Design review of a minibinder against bacterial immunity protein 26

The target is immunity protein 26 of a bacterial polymorphic toxin system, and the sequence used here may be a single domain of it. Its binding site consists of an exposed stretch of strand and the loops and helices around it.

Target sequence: MAARKKKWNIGDLFTVPLQDHSFSIGRVVGFEPKALNSAICAFYAHHVDAVPDNEIILSDNELISVLFVTRDLLDSGDWKVFSASSNVFHLDKYIDLSSLRSNGFIGVKSIGSGLIIELMNAYYKLSPWNDYFNPNYLDSLILSPDKKPKDVILK

Starting minibinder, 69 residues: MSKFAFMELEILNQTDTEVAFRLSDGKYVVGPNTSDVFANPSLFERLSREVSEEEAAEIAAELIREAAQ

Here is the predicted structure of the unmutated complex.
Amino acid sequence: MAARKKKWNIGDLFTVPLQDHSFSIGRVVGFEPKALNSAICAFYAHHVDAVPDNEIILSDNELISVLFVTRDLLDSGDWKVFSASSNVFHLDKYIDLSSLRSNGFIGVKSIGSGLIIELMNAYYKLSPWNDYFNPNYLDSLILSPDKKPKDVILK
Amino acid sequence: MSKFAFMELEILNQTDTEVAFRLSDGKYVVGPNTSDVFANPSLFERLSREVSEEEAAEIAAELIREAAQ
């Protein structure tokens, strides 16, 4: 039995609140206790003004990133779960978990939940894209250059 | 929210009880590797310590030897 009951499950959809009080959408796609107790989450180019009442059907075209993340905002409910998902996310397309697990997760980067909020703020032009650690840091968080939005704000 | 919420944490090595990682600001941290600690970032900050790059390398090498047992 896990030492702590978590408030979220693999497959859950959740809101990421942005600085203008709008929301982007994330999905829990994995959980790795042996990787700093991280959730694995997918983040989407899906923007809403209120917490949804029902499941949102998310397409692969909307997928921005798949990352290990600190679970603190999922645990607190600041990233509010609003639905389970009815379809399967194929995590193995993006992350070779068996290989990482066999290597003790050495080299794996868990991304602070606050940095995810900054990524999504920058994605929707609420803050600069190039203002974190180095000018290309947020580029390192997205799946590919074609996932970067047009006309991002630059500092 | 802890300072780790605004950092990238790269795992350097670990055992069932201890983890060494590098922060995105270039600092190195060692701390306990238990689920309760990582579920509470403030507790982890209190129990962990910042170390030099040389000390982090020594600790990571020791963790590799322990993991190989």
């Amino acid at each position: 039995m896990a030492a702590r009951k978590k408030k979220w499950n693999i497959g859950d959809l959740f809101t990421v609140p942005l600085q203008d009080h709008s929301f982007s959408i994330g999905r829990v796609v994995g959980f790795e206790p042996k990787a700093l107790n991280s959730a694995i989450c997918a983040f989407y180019a899906h923007h809403v003004d209120a917490v949804p009442d029902n499941e949102i059907i998310l397409s692969d075209n909307e997928l921005i990133s798949v990352l290990f993340v600190t679970r603190d905002l999922l645990d607190s409910g600041d990233w509010k779960v609003f639905s389970a998902s009815s379809n399967v996310f194929h995590l193995d397309k993006y992350i070779d978990l068996s290989s990482l697990r066999s290597n003790g997760f050495i080299g794996v980067k868990s991304i602070g939940s606050g940095l995810i909020i900054e990524l999504m703020n920058a994605y929707y032009k609420l803050s600069p894209w190039n203002d974190y650690f180095n000018p290309n840091y947020l580029d390192s968080l997205i799946l590919s250059p074609d996932k970067k939005p047009k006309d991002v704000i630059l500092k | 929210m802890s300072k780790f919420a605004f950092m990238e944490l790269e795992i350097l090595n670990q055992t069932d009880t201890e983890v060494a990682f590098r922060l995105s600001d270039g600092k190195y941290v060692v701390g306990p590797n238990t689920s309760d600690v990582f579920a509470n970032p403030s507790l982890f900050e209190r129990l962990s310590r910042e170390v030099s790059e040389e000390e982090a390398a020594e600790i990571a090498a020791e963790l590799i030897r322990e993991a190989a047992q």

All structures and changes in binding described here come from computational prediction, and none has been measured in an experiment.

In the starting model, the binder's first strand and the loop before it run along the target from Gly107 to Leu115, held by hydrogen bonds between the backbones. Binder residues Leu9, Ile11, Val19 and Phe38 gather around the target's Leu36, and the binder's first helix reaches the target's Asn37 and Arg4. Each mutant is compared with the parent sequence, meaning the best design at that point.

Leucine in place of Gln14, in the binder's first strand, gives a predicted loss. The glutamine hydrogen bonds to the backbone of the target's Lys34 and Gly104, whereas leucine only grazes Gly104. A hydrocarbon side chain cannot satisfy backbone polar groups, which probably accounts for the loss. Gln14 stays.

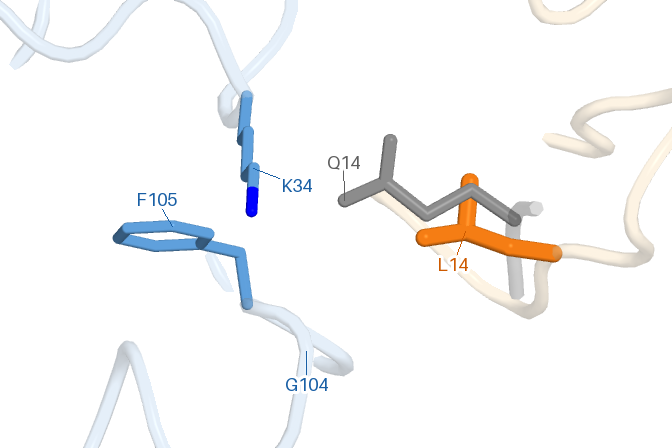
Leucine in place of Gln14 near the target's Lys34, Gly104 and Phe105, with the old side chain in gray, the new one in orange and target residues in blue. The close-ups each come from a single predicted structure, whose polar contacts are dashed; the text follows the consensus of the predictions, so the two can differ.

Aspartate in place of Asn40, in the loop after the binder's first helix, is predicted to be harmless but no improvement. The asparagine hardly reaches the target's Arg4, while the aspartate forms a salt bridge with it. An exposed charge pair may gain little over the same groups surrounded by water. The parent sequence is unchanged.

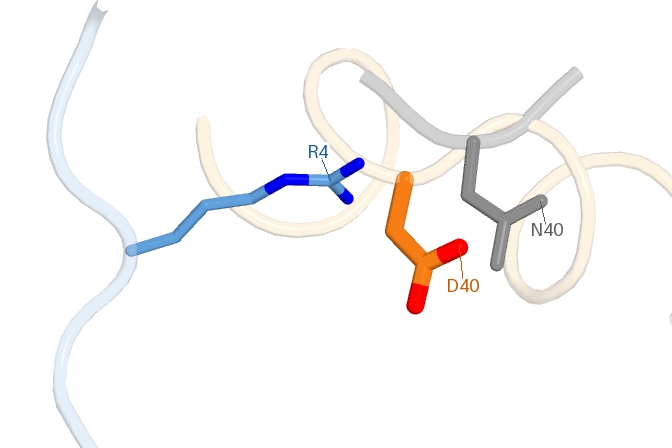
Aspartate in place of Asn40, beside the target's Arg4.

A mutant with valine in place of Ile11 and arginine in place of Ala39 has about the same predicted affinity as the parent sequence. In the first strand, valine keeps the backbone bonds and the contact with the target's Leu36 and Phe105, trading Ala35 for Ile106. In the first helix, arginine loses alanine's backbone hydrogen bond to the target's Arg4 and lies against Arg71, close to the positive charge of both. The changes could each be neutral or could offset one another, and the pair is set aside.

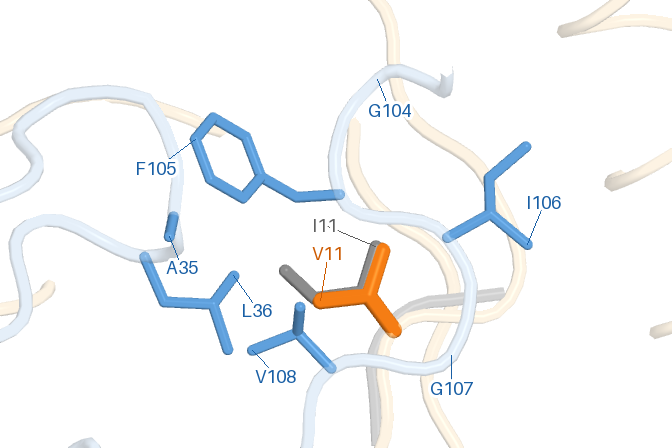
Valine in place of Ile11, among target residues including Ala35, Leu36, Phe105 and Ile106.

Glycine in place of Asn13, together with asparagine in place of Pro41, brings a large predicted gain. In the first strand, glycine gives up most of Asn13's contact with the target's Ile106, and the binder's Ile64 now rests against that residue. In the second helix, Pro41 has no lasting contact, while asparagine just reaches the target's Thr70 and Asp72. Glycine may make room for the two isoleucines to meet, and removing proline may let the helix settle differently, but the effects cannot be separated here. Both changes enter the parent sequence.

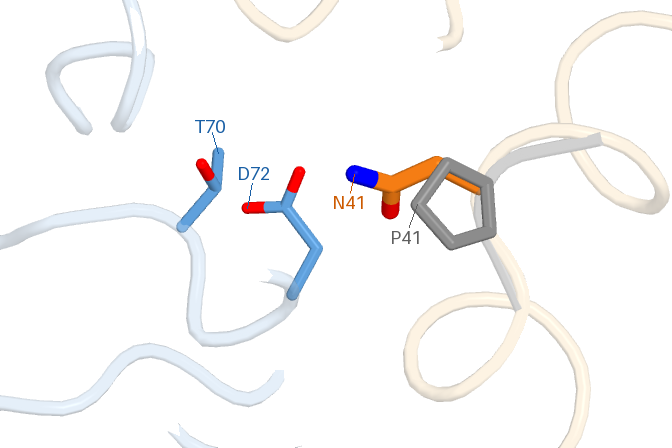
Asparagine in place of Pro41, near the target's Thr70 and Asp72.

Leucine in place of Met7 and glutamine in place of Ile11 are together predicted to be tolerated, with no net gain. In the binder's opening loop, leucine matches methionine's backbone bond to the target's Gly112 and its contact with Phe133. Glutamine preserves the strand pairing but exchanges nonpolar contact with the target's Ala35, Leu36 and Phe105 for a hydrogen bond to the Gly104 backbone. The binder's Phe21 also takes over from Val19 against the target's Leu36, which may help compensate. Neither change is kept.

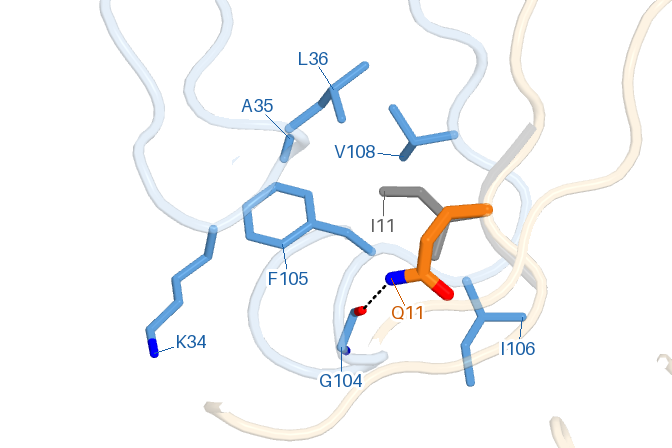
Glutamine in place of Ile11, with target residues including Ala35, Leu36, Gly104 and Phe105.

With leucine in place of Ile64, in the binder's third helix, predicted affinity is lower. Both side chains lie against the target's Ile106, so the contacts do not explain the difference. Isoleucine's branching may simply fit this spot more closely, and the parent sequence retains it.

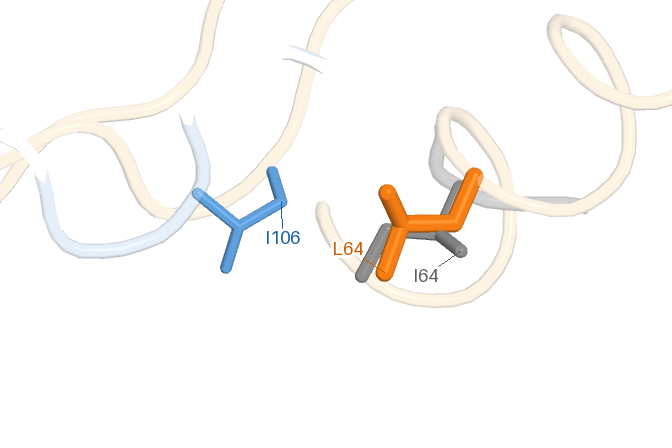
Leucine in place of Ile64, next to the target's Ile106.

Asparagine in place of Phe6, in the opening loop, leaves predicted affinity essentially level. The phenyl ring covers the target's Gly114, whereas asparagine only brushes Gly114, Leu115 and Phe133. The binder's Ala5 also loses its backbone bond to the target's Leu115. The ring therefore seems dispensable, but nothing is gained by removing it, and Phe6 remains.

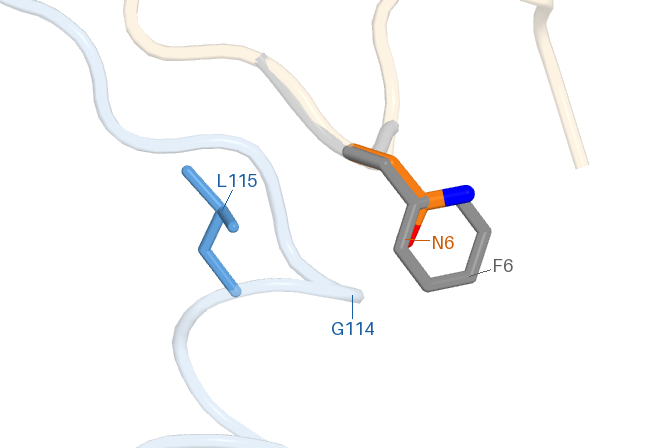
Asparagine in place of Phe6, by the target's Gly114 and Leu115.

Glutamate in place of Ser35, combined with glutamine in place of Asn41, is predicted to be neutral. The first helix loses the hydrogen bond from Ser35's backbone to the target's Asn37, and the second loses its light contact with the target's Thr70 and Asp72. Neither new residue engages the target consistently. The binder's Ser2 now touches Asp72 on the target and hydrogen bonds to it, perhaps making up the difference. This mutant is not carried forward.

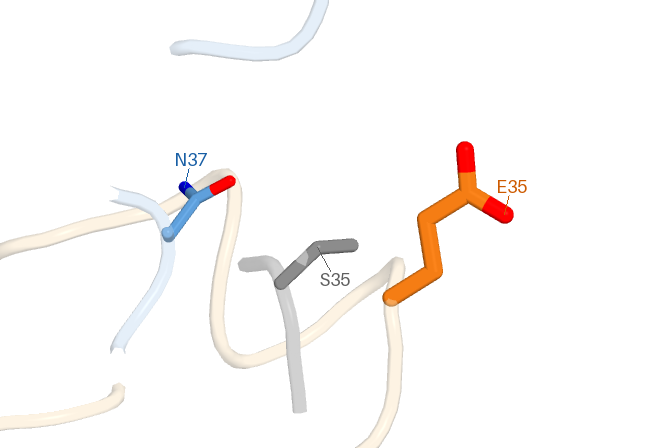
Glutamate in place of Ser35, shown with the target's Asn37.

Isoleucine in place of Phe4 produces neither a predicted gain nor a loss. Either residue in this loop position makes only glancing contact with the target's Gly112, which suggests the side chain matters little. A new contact between the binder's Met1 and the target's Gly114 brings no evident benefit, and Phe4 is retained.

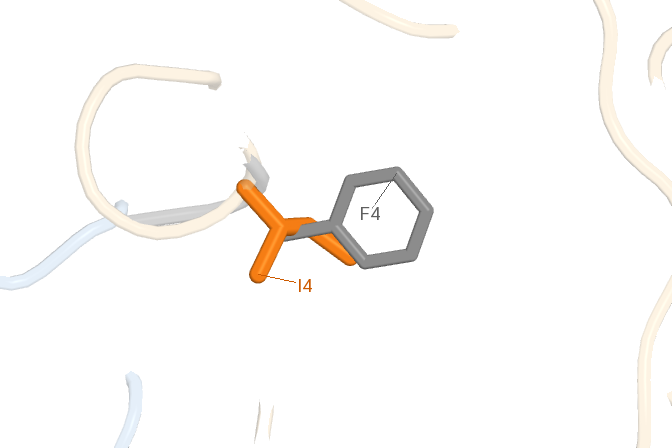
Isoleucine in place of Phe4, with no target residue near enough to be drawn.

Phenylalanine in place of Leu9, in the first strand, is predicted to be tolerated without being helpful. Like leucine, it bonds through its backbone to the target's Ser110 and sits against Leu36, and it also extends to Thr70. The binder's Phe6 picks up contact with the target's Glu118. There appears to be room for a larger nonpolar group, though added contact alone does not improve the prediction. Leu9 stays.

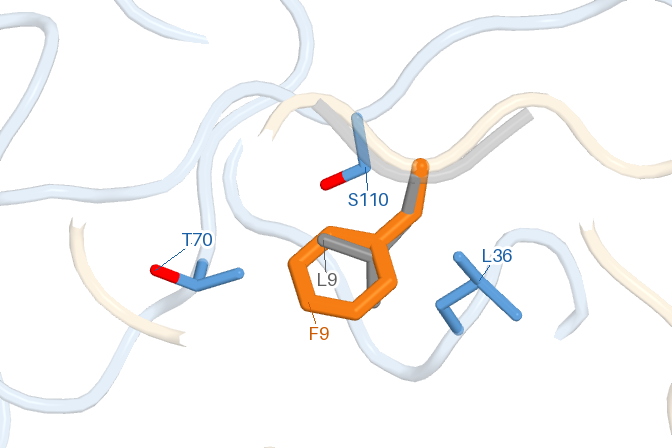
Phenylalanine in place of Leu9, with the target's Leu36, Thr70 and Ser110.

Leucine in place of Asn41, in the second helix, is predicted to be advantageous. Where asparagine only skims the target's Thr70 and Asp72, leucine settles against both, although the binder's Phe38 loses contact with the target's Asn37. Polar residues have carbon surfaces too, and leucine plausibly covers the threonine methyl and aspartate methylene without the cost of stripping water from an amide. Leu41 joins the parent sequence.

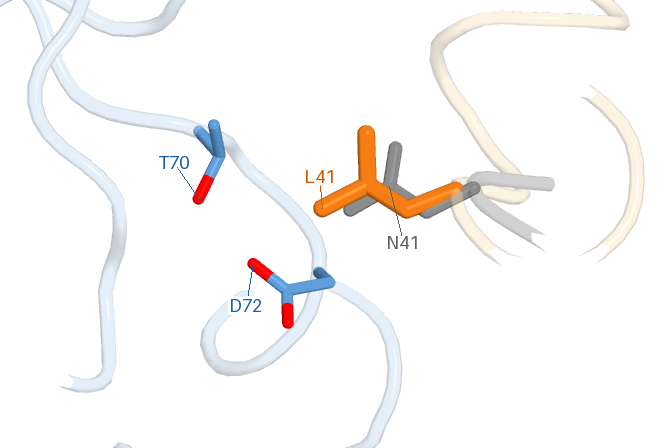
Leucine in place of Asn41, alongside the target's Thr70 and Asp72.

Alanine in place of Ser35 makes no appreciable difference to predicted affinity. The hydrogen bond from this first-helix position to the target's Asn37 uses the binder's backbone, so it survives removal of the hydroxyl. The parent sequence keeps serine.

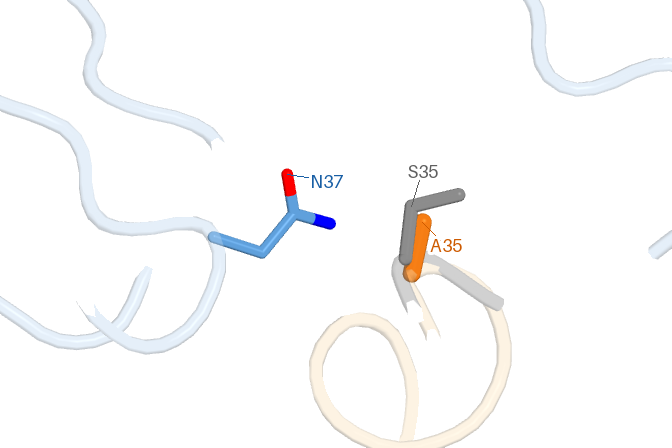
Alanine in place of Ser35, near the target's Asn37.

Alanine in place of Glu10, in the first strand, is predicted to be harmless, with no benefit either. Glutamate lies along the target's Gly107 and Lys109, while alanine has only marginal contact with Val108 and Lys109. Glu10 makes no salt bridge to that lysine in the model, which may be why shortening it costs so little. The change is not adopted.

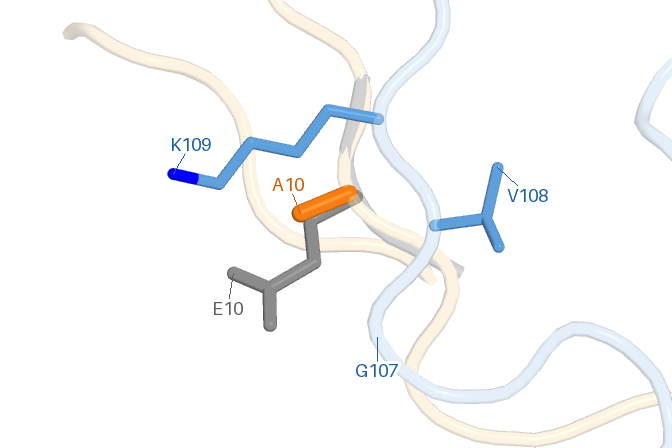
Alanine in place of Glu10, opposite the target's Gly107, Val108 and Lys109.

Glutamate in place of Ala5 and asparagine in place of Leu41 are jointly predicted to be damaging. In the opening loop, glutamate keeps the backbone bonds to the target's Ser113 and Gly114 and leans on Gly114, but it loses the bond to Leu115 and puts negative charge near Asp72. Asn41 gives up leucine's contact with the target's Thr70 and Asp72, and the binder's Met1 leaves the target's Leu73. Undoing the helpful leucine could explain the loss by itself, so charge repulsion is only a possible contributor. Both changes are dropped.

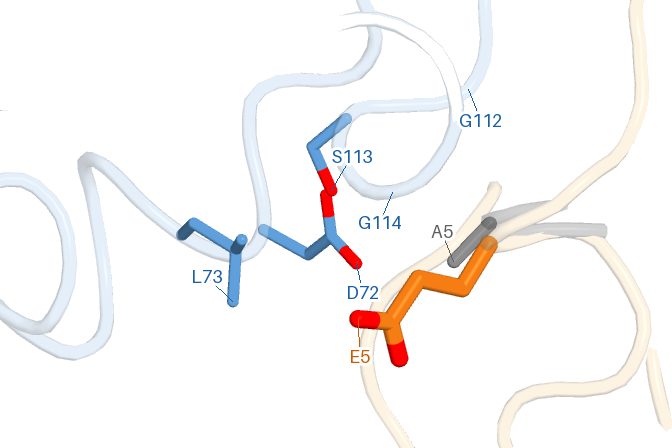
Glutamate in place of Ala5, with the target's Asp72, Leu73 and Gly112 through Gly114.

Methionine in place of Ala5, paired with lysine in place of Leu41, results in a predicted loss. Methionine reaches the target's Asp72 and Leu73 but, like glutamate, forfeits the backbone bond to Leu115. Lysine forms a salt bridge with the target's Asp72 while abandoning Thr70, and the binder's Ser35 loses its bond to the target's Asn37. The new interactions apparently do not repay those lost, though neither change can be blamed alone. Ala5 and Leu41 remain.

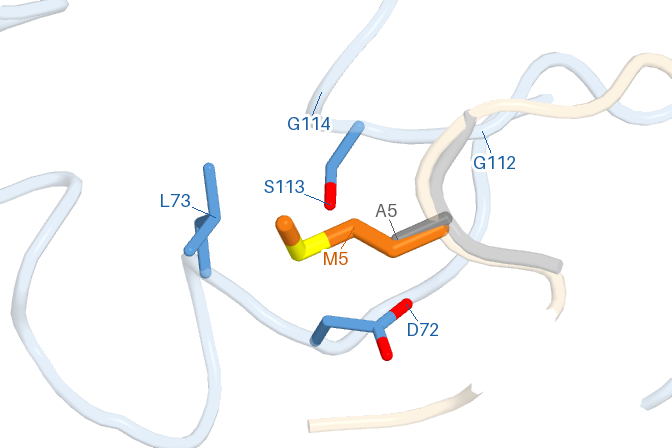
Methionine in place of Ala5, near the target's Asp72, Leu73 and Gly112 through Gly114.

With arginine in place of Ala39, in the first helix, predicted affinity is higher. In this parent sequence, alanine makes only faint contact with the target's Asn37, Arg71 and Asp75. Arginine stretches along Arg71 and Asp75 and hydrogen bonds to the backbone of the target's Arg4, while the binder's Phe38 regains contact with the target's Asn37. These interactions seem to outweigh the like charge of Arg71. The earlier mutant with Arg39 and Val11 shows no predicted gain and lacks both the Arg4 bond and the Asp75 contact, so the benefit may depend on the surrounding sequence. Arg39 is kept.

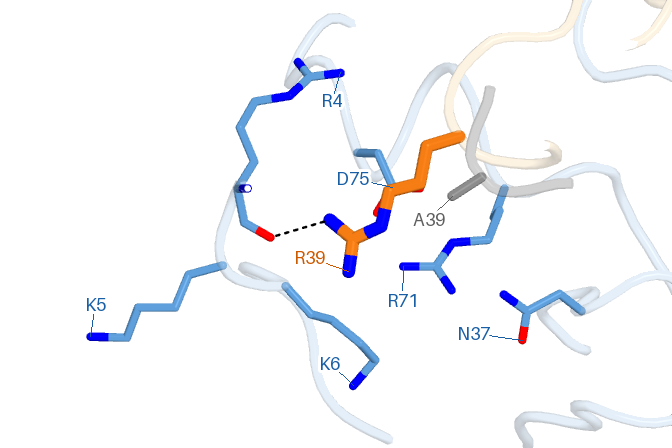
Arginine in place of Ala39, among target residues including Arg4, Asn37, Arg71 and Asp75.

The best design overall has glycine in place of Asn13, arginine in place of Ala39 and leucine in place of Pro41. It shows a large predicted gain over the start, and its interface is modelled with confidence.

Final sequence: MSKFAFMELEILGQTDTEVAFRLSDGKYVVGPNTSDVFRNLSLFERLSREVSEEEAAEIAAELIREAAQ

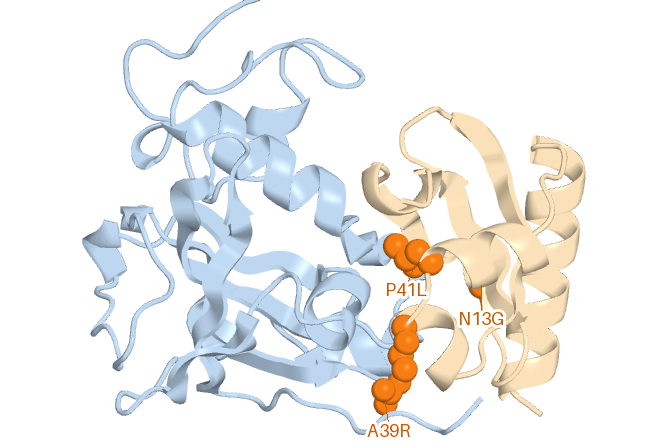
The whole final complex, with the target in pale blue, the binder in pale orange and the side chains that differ from the start as orange spheres.

The predictions favor a binder whose residues 5 to 11 pair through their backbone with the target between Gly107 and Leu115, with nonpolar side chains such as Leu9 and Phe38 around the target's Leu36. They favor a hydrogen-bonding side chain at binder position 14, and isoleucine at 64 against the target's Ile106, a contact that appears in the mutant introducing Gly13. The final model also has salt bridges from binder Glu8 to target Lys109 and from binder Asp16 to target Lys34, though no mutant tests them. Toward the target's Thr70 to Asp75, the preferred binder residues are leucine at 41 and, in that setting, a long, hydrogen-bonding arginine at 39.

Binder positions 4, 6, 7, 9, 10, 11, 35 and 40 accept the changes tried, some only as part of a pair, with little predicted effect. The predictions argue against leucine at 14 or 64, and against enlarging Ala5 while making position 41 polar or charged. They also give no support to adding a salt bridge for its own sake, particularly where it comes at the expense of close packing or backbone hydrogen bonds.